The target is the anti-restriction nuclease, with this sequence: MIIDSQSVVQYTIKIDILEELYKFLPNLYYSIVNELVEELHLENNDFLIGTYKDLSKAGYFYVIPAPGKSIDDVLKTIMIYVHDYEIEDYFE

The starting antibody Fv, numbered sequentially along each chain: VH: EVQLVESGGGLVQPGGSLRLSCAASGFTKPPGQMHWVRQSPGKGLEWVARILVGSGGTRYADSVKGRFTISADTSKNTAYLQMNSLRAEDTAIYYCSRFVVYYGISLPYWGQGTLVTVSS VL: DIQMTQSPILLSASVGDRVTITCRASQDIYSNLAWYQQRTNGSPRLLIYSASSLASGVPSRFSGSRSGTDFTLTISSLQPEDEADYYCQQNFGYPWTFGAGTKVEIK

Co-folded model of the target and the binder:
Amino acid sequence: MIIDSQSVVQYTIKIDILEELYKFLPNLYYSIVNELVEELHLENNDFLIGTYKDLSKAGYFYVIPAPGKSIDDVLKTIMIYVHDYEIEDYFE
Amino acid sequence: EVQLVESGGGLVQPGGSLRLSCAASGFTKPPGQMHWVRQSPGKGLEWVARILVGSGGTRYADSVKGRFTISADTSKNTAYLQMNSLRAEDTAIYYCSRFVVYYGISLPYWGQGTLVTVSS
Amino acid sequence: DIQMTQSPILLSASVGDRVTITCRASQDIYSNLAWYQQRTNGSPRLLIYSASSLASGVPSRFSGSRSGTDFTLTISSLQPEDEADYYCQQNFGYPWTFGAGTKVEIK
Repeated sequence: MIIDSQSVVQYTIKIDILEELYKFLPNLYYSIVNELVEELHLENNDFLIGTYKDLSKAGYFYVIPAPGKSIDDVLKTIMIYVHDYEIEDYFE
Repeated sequence: EVQLVESGGGLVQPGGSLRLSCAASGFTKPPGQMHWVRQSPGKGLEWVARILVGSGGTRYADSVKGRFTISADTSKNTAYLQMNSLRAEDTAIYYCSRFVVYYGISLPYWGQGTLVTVSS
Repeated sequence: DIQMTQSPILLSASVGDRVTITCRASQDIYSNLAWYQQRTNGSPRLLIYSASSLASGVPSRFSGSRSGTDFTLTISSLQPEDEADYYCQQNFGYPWTFGAGTKVEIK
């Protein structure tokens, strides 16, 4: 049985601090993003997240919340993981 | 001055338990990520575990998975390693270390280490 | 797991010598390699991160380089205080793994 498409919606989000990291340290960006996506999938069943292969999309992610999960709560979860990497400390 | 201080090491029999602590001080922000690394006489350095402090995400080496639990108490700036079902091969100096992204993905801050000896 | 094969195990050299330590990764890890120094009775100290970037406070005689899966730590002119154990460490994938270490002795 296929669930109604409004329960499975794809979003494109931009995480500004990761876009900034790519501009200055693209190899570190890929290392952190690789780990981030893996960690989010291992620890959460409430959404899917992935990257775009196009390099002009650095800092952009697709996010698919599970049925019944709000995009706002999913974004809060994602940002908790992003903040654990302390990326903003690099730019200060 | 930034400092990591491990404590809780000691002599324990096989099958026993110990809880290690790593107190962080002198940092301008609470750590986002803490690691444990051990060093044994015959095997050199071995990464043991890490915690993402905000999210609670944990990773363990296969050799300790199911026996060791890493945790953090942000109110005390302290990470812990609960070690259960200890074996002789767990004998090592245990270091805590803090990741910061400023030095790439690496471990620039290390404590002095605490010795754990597992022997009859 | 990603294995790090470090060589030599023991290196004996004179003050002023150029010293080279190598690590080979069992798979591509890109530039995700760090080098640590550990003096007798000391804790590890970060020397090099991201394969070639010098950590703060580390003397410029230390350098790191990468060629594919081969990584090199070089001390351009060995000093007495450089007598220590040296370890490489990959941080590309969990579990993070270290080389077996290289002991550097002054003749």

All structures and effects on binding described here are a computer model's predictions, not laboratory measurements.

The first trial changed VH Pro30 to Lys in CDR-H1, along with VH Leu52 to Asn and VH Gly54 to Tyr in CDR-H2. By the model, this variant was less likely to bind than the starting design, which remained the incumbent. VH Pro30 had only grazed target Glu86, VH Leu52 had rested against target Tyr81 and Asp84, and VH Gly54 had made a backbone hydrogen bond to that aspartate. The variant could not be placed reliably on the target, so there were no new contacts to explain the decline.

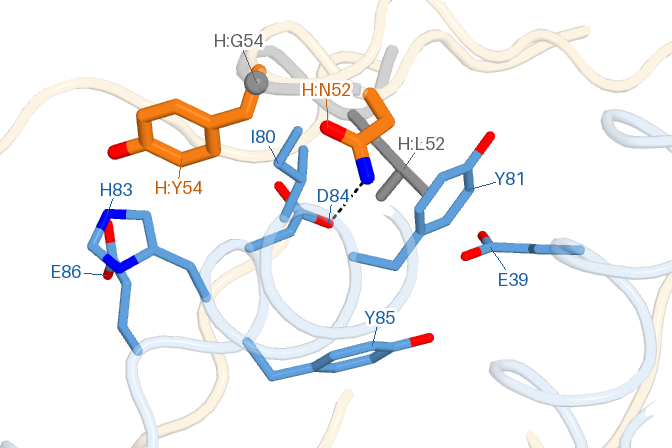
VH Leu52 to Asn and VH Gly54 to Tyr, with old side chains in gray, new ones in orange, and target residues including Tyr81, Asp84 and Tyr85 in blue. The close-ups each come from a single predicted structure, whose polar contacts are dashed; the text goes by what most predictions agree on, which may be fewer bonds.

The second trial paired VH Gly54 to His with VL Tyr30 to Arg in CDR-L1. The model judged the result more likely to bind, and it became the incumbent. VH His54 kept the backbone hydrogen bond to target Asp84 and added further hydrogen bonding and packing there, using a side chain that glycine lacks. VH Leu52 also gained contact with target Tyr85. Neither residue at VL position 30 touched the target consistently, so the contacts pointed toward the histidine, although it was not tested alone.

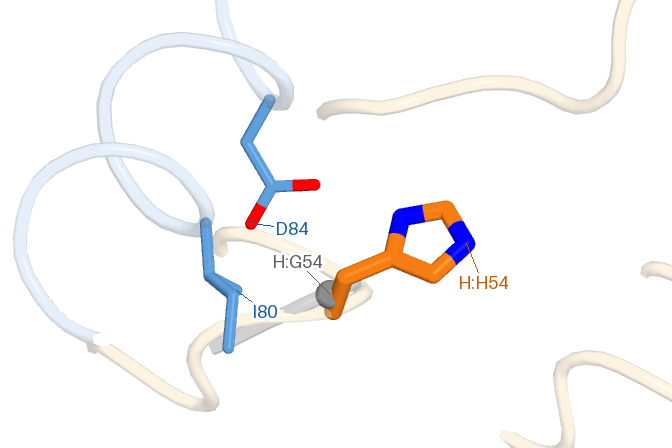
VH Gly54 to His beside target Ile80 and Asp84.

Next came VH Gly32 to Leu in CDR-H1, with VH Ser55 to Asp and VH Arg59 to Met in CDR-H2. Predicted binding became far less likely, and the mutations were dropped. In the incumbent, VH Gly32 made a backbone hydrogen bond to target Glu86, VH Ser55 hydrogen-bonded to target Asp84 while touching Ile80 and Tyr81, and VH Arg59 formed salt bridges with target Glu38 and Glu39. The variant gave no dependable complex. Adding a negative charge and removing a positive one plausibly suited this acidic surface poorly.

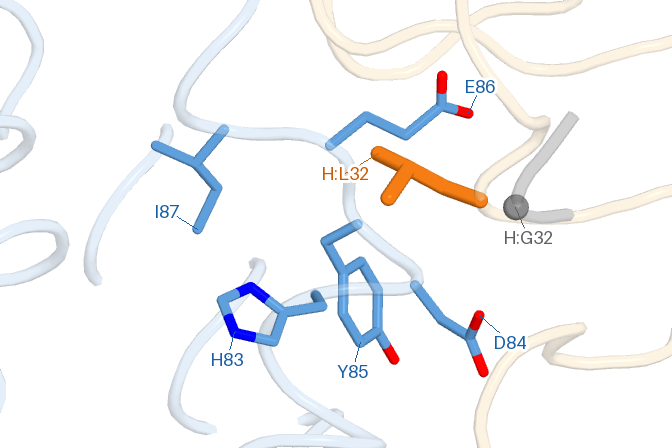
VH Gly32 to Leu, laid onto the earlier design's pose, near target Asp84, Tyr85 and Glu86.

The fourth trial combined VH Gly32 to Lys, VH Val53 to Lys in CDR-H2, and VH Ser55 to Met. This design was far less likely to bind in the model's estimate, and the incumbent stood. VH Val53 had merely brushed target Asp84, but the glycine and serine had both supplied hydrogen bonds. The variant's position was too uncertain to yield contacts. Extra positive charge near an acidic patch was evidently not enough to make the combination work.

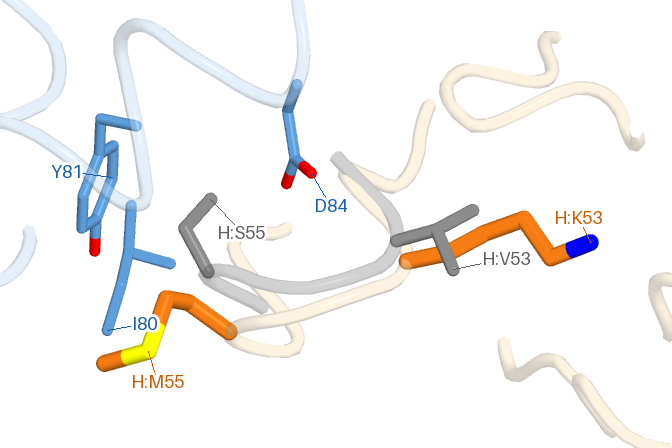
VH Ser55 to Met and VH Val53 to Lys, with target Ile80, Tyr81 and Asp84.

A single CDR-H2 mutation followed, VH Gly57 to Ala. It left the modelled likelihood of binding about the same and was not kept. The glycine had lain at the fringe of target Glu39, whereas the alanine's methyl group reached target Glu43. Meanwhile VH Leu52 lost its packing against target Tyr81, so the gain and loss may have cancelled.

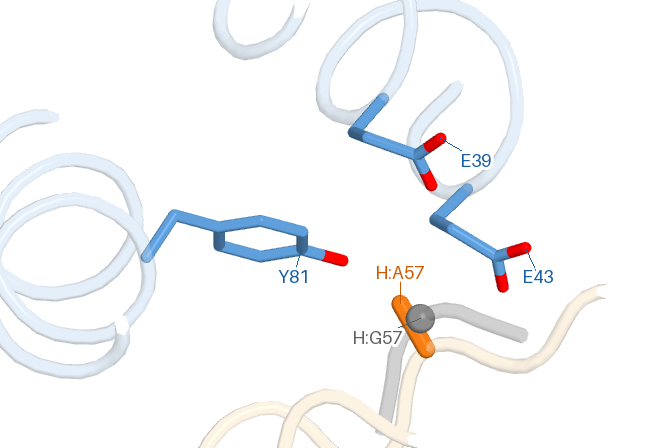
VH Gly57 to Ala among target Glu39, Glu43 and Tyr81.

The sixth trial changed VH Leu52 to Gly. By the model, the variant was about as likely to bind as the incumbent, which stayed. Leucine's packing against target Tyr81, Asp84 and Tyr85 dwindled to a faint touch on Asp84, but neighbours appeared to compensate. VH Gln33 packed against target Asp84, VH Val53 made a backbone hydrogen bond to it, and VH His54 reached target His83. Against that, VH His54 lost a hydrogen bond to target Asp84, and salt bridges from VH Arg50 to target Glu35 and VH Arg59 to target Glu39 disappeared.

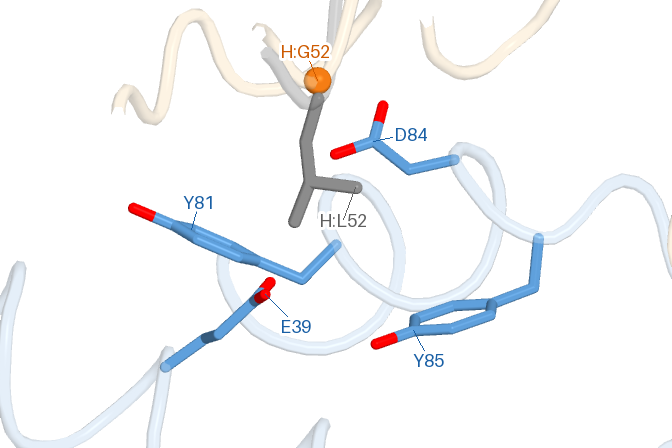
VH Leu52 to Gly, facing target Glu39, Tyr81, Asp84 and Tyr85.

VH Gln33 to Lys in CDR-H1 was then tried with VH Ser55 to Ile. The pair made binding far less likely, according to the model, and was discarded. The glutamine had lightly touched target Asp84, Tyr85 and Glu86, and no trustworthy arrangement emerged for the variant. Isoleucine is branched and has no hydroxyl, so it may have fitted badly where serine bonded to target Asp84, though the lysine could also have contributed.

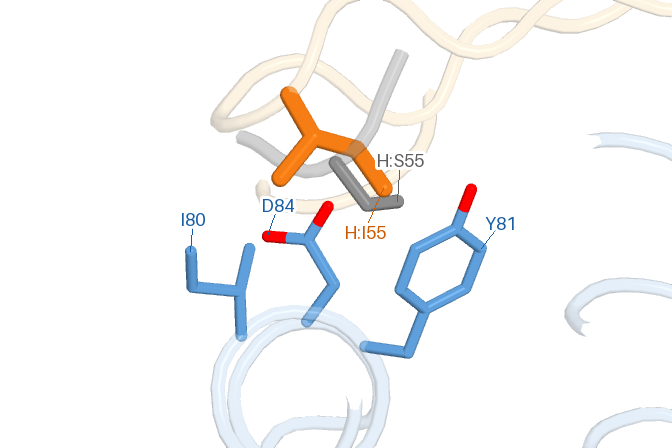
VH Ser55 to Ile next to target Ile80, Tyr81 and Asp84.

The eighth trial brought VH Tyr102 to Ser and VH Ile105 to Gly in CDR-H3 together with VL Asn32 to Leu in CDR-L1. Computed to be more likely to bind, this design took over as incumbent. VH Ser102 still touched target Tyr90 but gave up the tyrosine's contacts with target Asp89, and VH Gly105 lost most of the isoleucine's packing against target Leu28 and Ser31. CDR-L1 became more involved. Where VL Asn32 had skimmed target Ser31, leucine lay against target Asn27 and Leu28, while VL Arg30 now hydrogen-bonded to target Asn27 and packed against it and target Tyr30. These gains may have outweighed the losses, which included VH Leu52's contact with target Tyr81 and VL Tyr94's hydrogen bond to target Glu35.

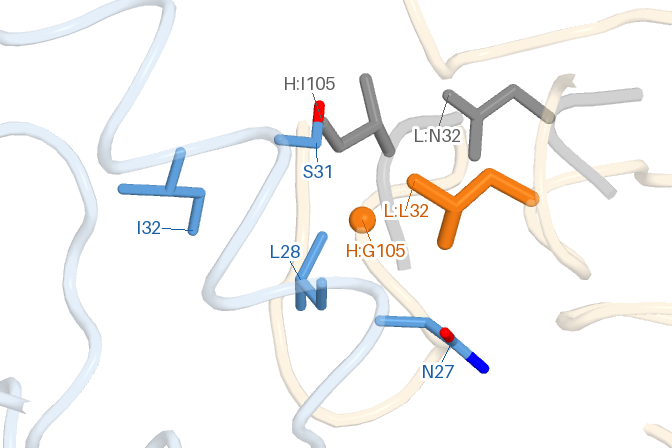
VL Asn32 to Leu and VH Ile105 to Gly, with target Asn27, Leu28, Ser31 and Ile32.

In the ninth trial the mutation was VH Gly57 to Asn. The model rated it less likely to bind, so glycine remained. Unlike glycine, asparagine hydrogen-bonded to target Glu39 and Glu43 and packed against both and Tyr81, while VH Ser55 lost contact with target Ile80. The contacts did not readily explain the decline, though stripping water from polar groups can cost more than new hydrogen bonds repay.

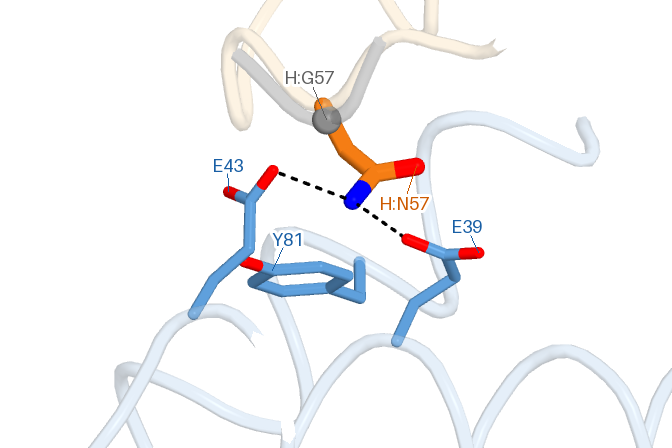
VH Gly57 to Asn near target Glu39, Glu43 and Tyr81.

The tenth trial made the mutations VH Ser55 to Asn, VH Ser102 to His and VL Leu32 to Ile. Binding was predicted to be far less likely, and none was retained. The old residues had engaged the target around Asp84, Tyr90 and Leu28, respectively, and the model could not settle on a complex for the new ones. Suspicion fell on VH Ser55, whose replacement had accompanied every large decline so far, although never alone.

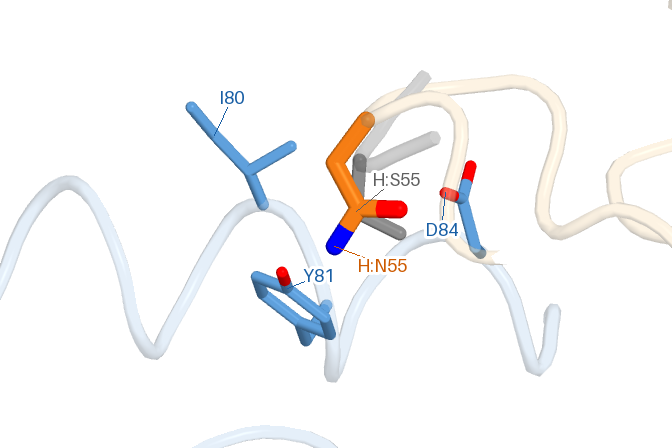
VH Ser55 to Asn, laid onto the earlier design's pose, beside target Ile80, Tyr81 and Asp84.

VL Leu32 to Ile was next combined with VH Arg98 to Ser in CDR-H3. The model found this variant about equally likely to bind, leaving the incumbent in place. Isoleucine preserved leucine's packing against target Asn27 and Leu28, which suggested it had not driven the previous decline. The serine lost arginine's salt bridge to target Glu86, so that bridge seemed dispensable, at least in this pairing.

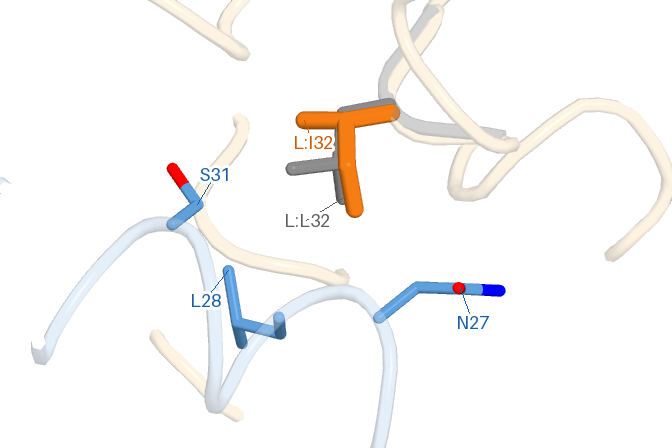
VL Leu32 to Ile against target Asn27, Leu28 and Ser31.

The twelfth trial repeated VH Leu52 to Gly on the current incumbent. This time the design was more likely to bind, by the model, and the mutation was carried forward. Packing against target Asp84 and Tyr85 gave way to a marginal contact with Asp84. VH His54 gained target His83, and VH Arg59 lost its salt bridge to target Glu39. The leucine had already lost target Tyr81 in the eighth trial, so removing it perhaps cost less now, while glycine let the loop adjust. A mutation's predicted effect can depend on the design that receives it.

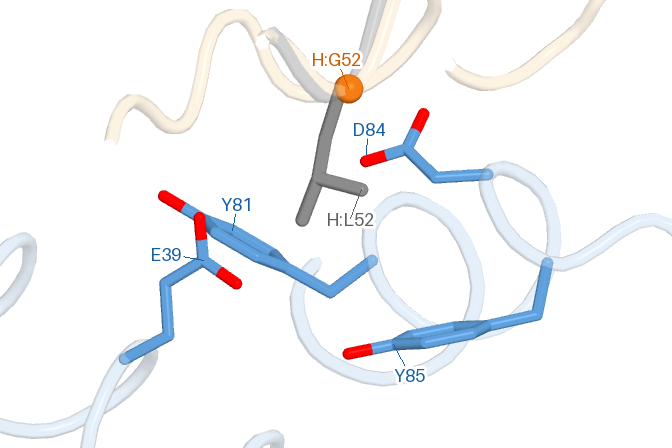
VH Leu52 to Gly, with target Glu39, Tyr81, Asp84 and Tyr85.

Then came VH Val101 to Phe in CDR-H3. The predicted chance of binding hardly moved, and valine stayed. Valine already touched target Leu28, Ile87 and Tyr90, and the aromatic ring extended this to target Leu21, Leu25 and Ile32. VH Gln33 gained packing against target Asp84, and VL Ser31 hydrogen-bonded to target Asn27 as VL Leu32 lost touch with it. The added contacts did not account for the flat result, although the hydrophobic patch appeared to accept either size.

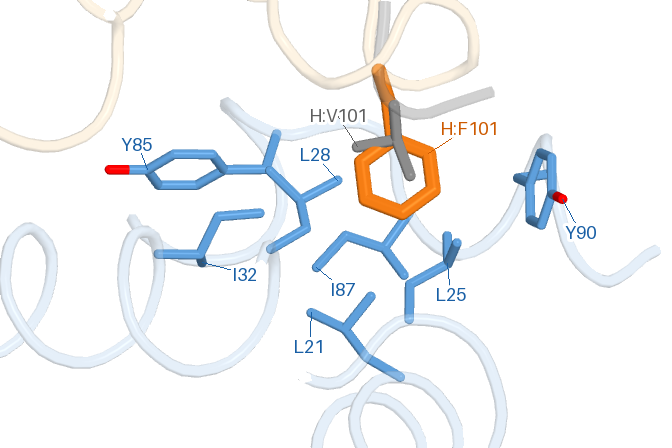
VH Val101 to Phe amid target Leu21, Leu25, Leu28, Ile32, Ile87 and Tyr90.

The fourteenth trial altered CDR-H2 with VH Val53 to Ile, VH Ser55 to Lys and VH Arg59 to Leu. The variant came out of the model far less likely to bind and was set aside. The valine's backbone and the serine had hydrogen-bonded to target Asp84, and the arginine had paired with target Glu38. With no credible placement for the variant, crowding at VH position 55 and loss of the salt bridge were only possible explanations.

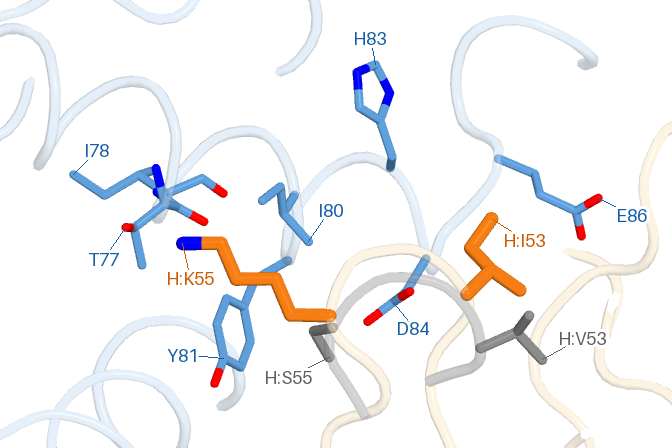
VH Ser55 to Lys and VH Val53 to Ile, laid onto the earlier design's pose, near target Ile80, Tyr81, His83 and Asp84.

Two reversions, VH Gly52 to Leu and VH His54 to Gly, were then joined by VH Phe99 to Lys in CDR-H3. Together they made modelled binding less likely, and the incumbent held. The leucine packed against target Glu39, Asp84 and Tyr85, and VH Arg59 regained its bridge to target Glu39. However, histidine's packing against target His83 and Asp84 vanished, and the lysine exchanged phenylalanine's contact with target Tyr85 for glancing ones, forming no salt bridge. VH Ser55 also lost target Ile80, and VH Val101 lost target Ile87. The scattered loss of packing may have tipped the balance.

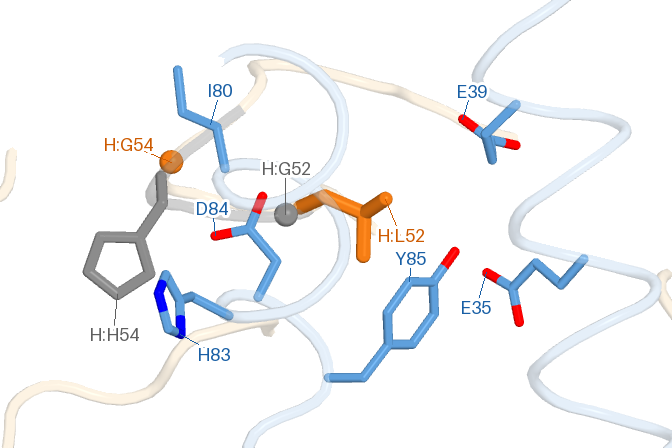
VH His54 to Gly and VH Gly52 to Leu, with target Glu39, His83, Asp84 and Tyr85.

The sixteenth trial coupled VH Gly57 to Ala with VL Ser31 to Asn in CDR-L1. The model considered this design more likely to bind, making it the incumbent. Both old residues had made only marginal contact. The alanine now rested against target Tyr81, and the asparagine's longer side chain packed against target Asn27 and hydrogen-bonded to it. VH Arg59 also gained packing and a salt bridge with target Glu39, plus a hydrogen bond to the backbone of target Glu35. Alanine alone had been neutral earlier, but in a different design, so the credit could not be divided.

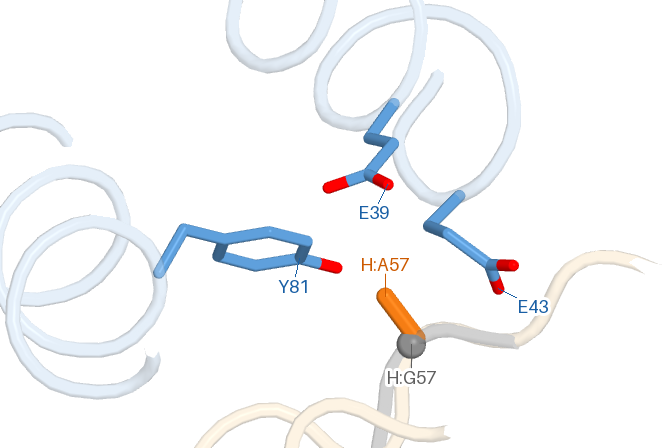
VH Gly57 to Ala beside target Glu39, Glu43 and Tyr81.

VH Phe99 to Thr and VH Val100 to Thr in CDR-H3 were tried next, with VL Trp96 to Lys in CDR-L3. Binding became more likely by the model, and all three were kept. The tryptophan had made no lasting target contact, whereas the lysine formed a salt bridge with target Glu35. VH Thr99 surrendered the ring's packing against target Tyr85, but VH Gln33 now lay against that tyrosine and target Asp84. VH position 100 had no consistent contact before or after. VH Ala57 gained target Glu43, while VH Ser55 lost target Ile80 and VH Ser102 lost target Tyr90. The new charge pair was a plausible contributor, though never isolated.

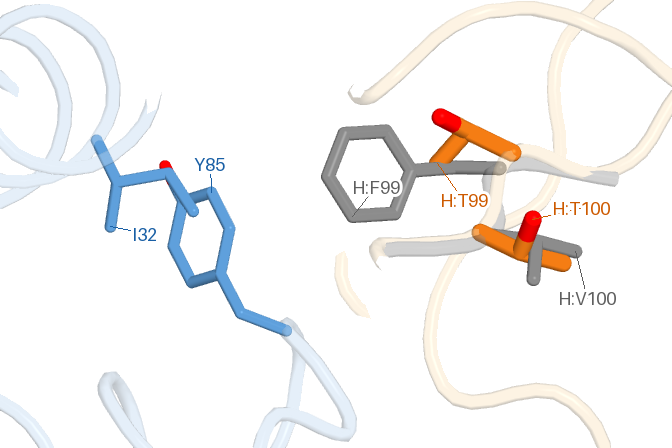
VH Phe99 to Thr and VH Val100 to Thr near target Ile32 and Tyr85.

The eighteenth trial changed VL Leu32 to Lys. This one mutation left the design far less likely to bind in the prediction, and leucine was retained. Lysine still touched target Leu28 but exchanged target Asn27 for Ser31 and found no acidic partner. Since isoleucine had been tolerated here, and neutral asparagine had served at the start, the likely problem was an unpaired charge beside a hydrophobic surface.

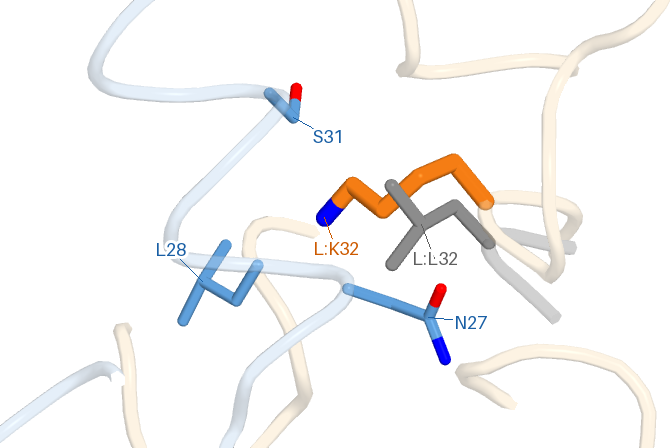
VL Leu32 to Lys next to target Asn27, Leu28 and Ser31.

The best design overall came from the seventeenth trial and was, by the model, far more likely to bind than the start, with a confidently predicted interface. In VH it carried Leu52 to Gly, Gly54 to His, Gly57 to Ala, Phe99 to Thr, Val100 to Thr, Tyr102 to Ser and Ile105 to Gly. In VL it carried Tyr30 to Arg, Ser31 to Asn, Asn32 to Leu and Trp96 to Lys.

Its sequence: VH: EVQLVESGGGLVQPGGSLRLSCAASGFTKPPGQMHWVRQSPGKGLEWVARIGVHSGATRYADSVKGRFTISADTSKNTAYLQMNSLRAEDTAIYYCSRTTVSYGGSLPYWGQGTLVTVSS VL: DIQMTQSPILLSASVGDRVTITCRASQDIRNLLAWYQQRTNGSPRLLIYSASSLASGVPSRFSGSRSGTDFTLTISSLQPEDEADYYCQQNFGYPKTFGAGTKVEIK

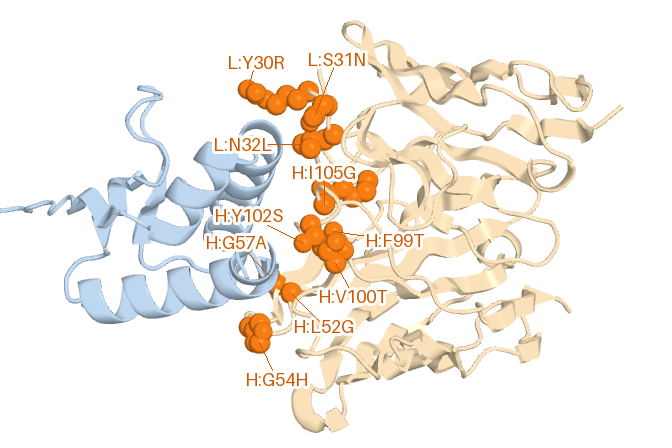
The whole final complex, with the target in pale blue, the binder in pale orange and side chains that differ from the start as orange spheres.

The predictions favored a binder that engaged the target's Tyr81 to Glu86 stretch with a close-fitting, hydrogen-bonding surface. VH Val53, His54 and Ser55 surrounded target Asp84, supported by VH Gly32 and Gln33 and by small residues at VH positions 52 and 57. Positive charges suited places with an acidic partner: VH Arg50 and Arg59 and VL Lys96 along the target helix bearing Glu35, Glu38 and Glu39, and VH Lys29 at target Asp89 and Glu92. VH Arg98's bridge to target Glu86 seemed less important. Around target Leu28, the model favored hydrophobic side chains, with valine or phenylalanine at VH position 101 and leucine or isoleucine at VL position 32, while VL Arg30 and Asn31 supplied hydrogen bonds to target Asn27.

The predictions argued most directly against lysine at VL position 32 and, less strongly, asparagine at VH position 57. They also disfavored every variant that replaced VH Ser55, including all those that altered VH Gly32 or Arg59, though these effects were never separated. Extra bulk or contact did not reliably help, and the favored side chains were those whose size, polarity and charge matched the patch they faced.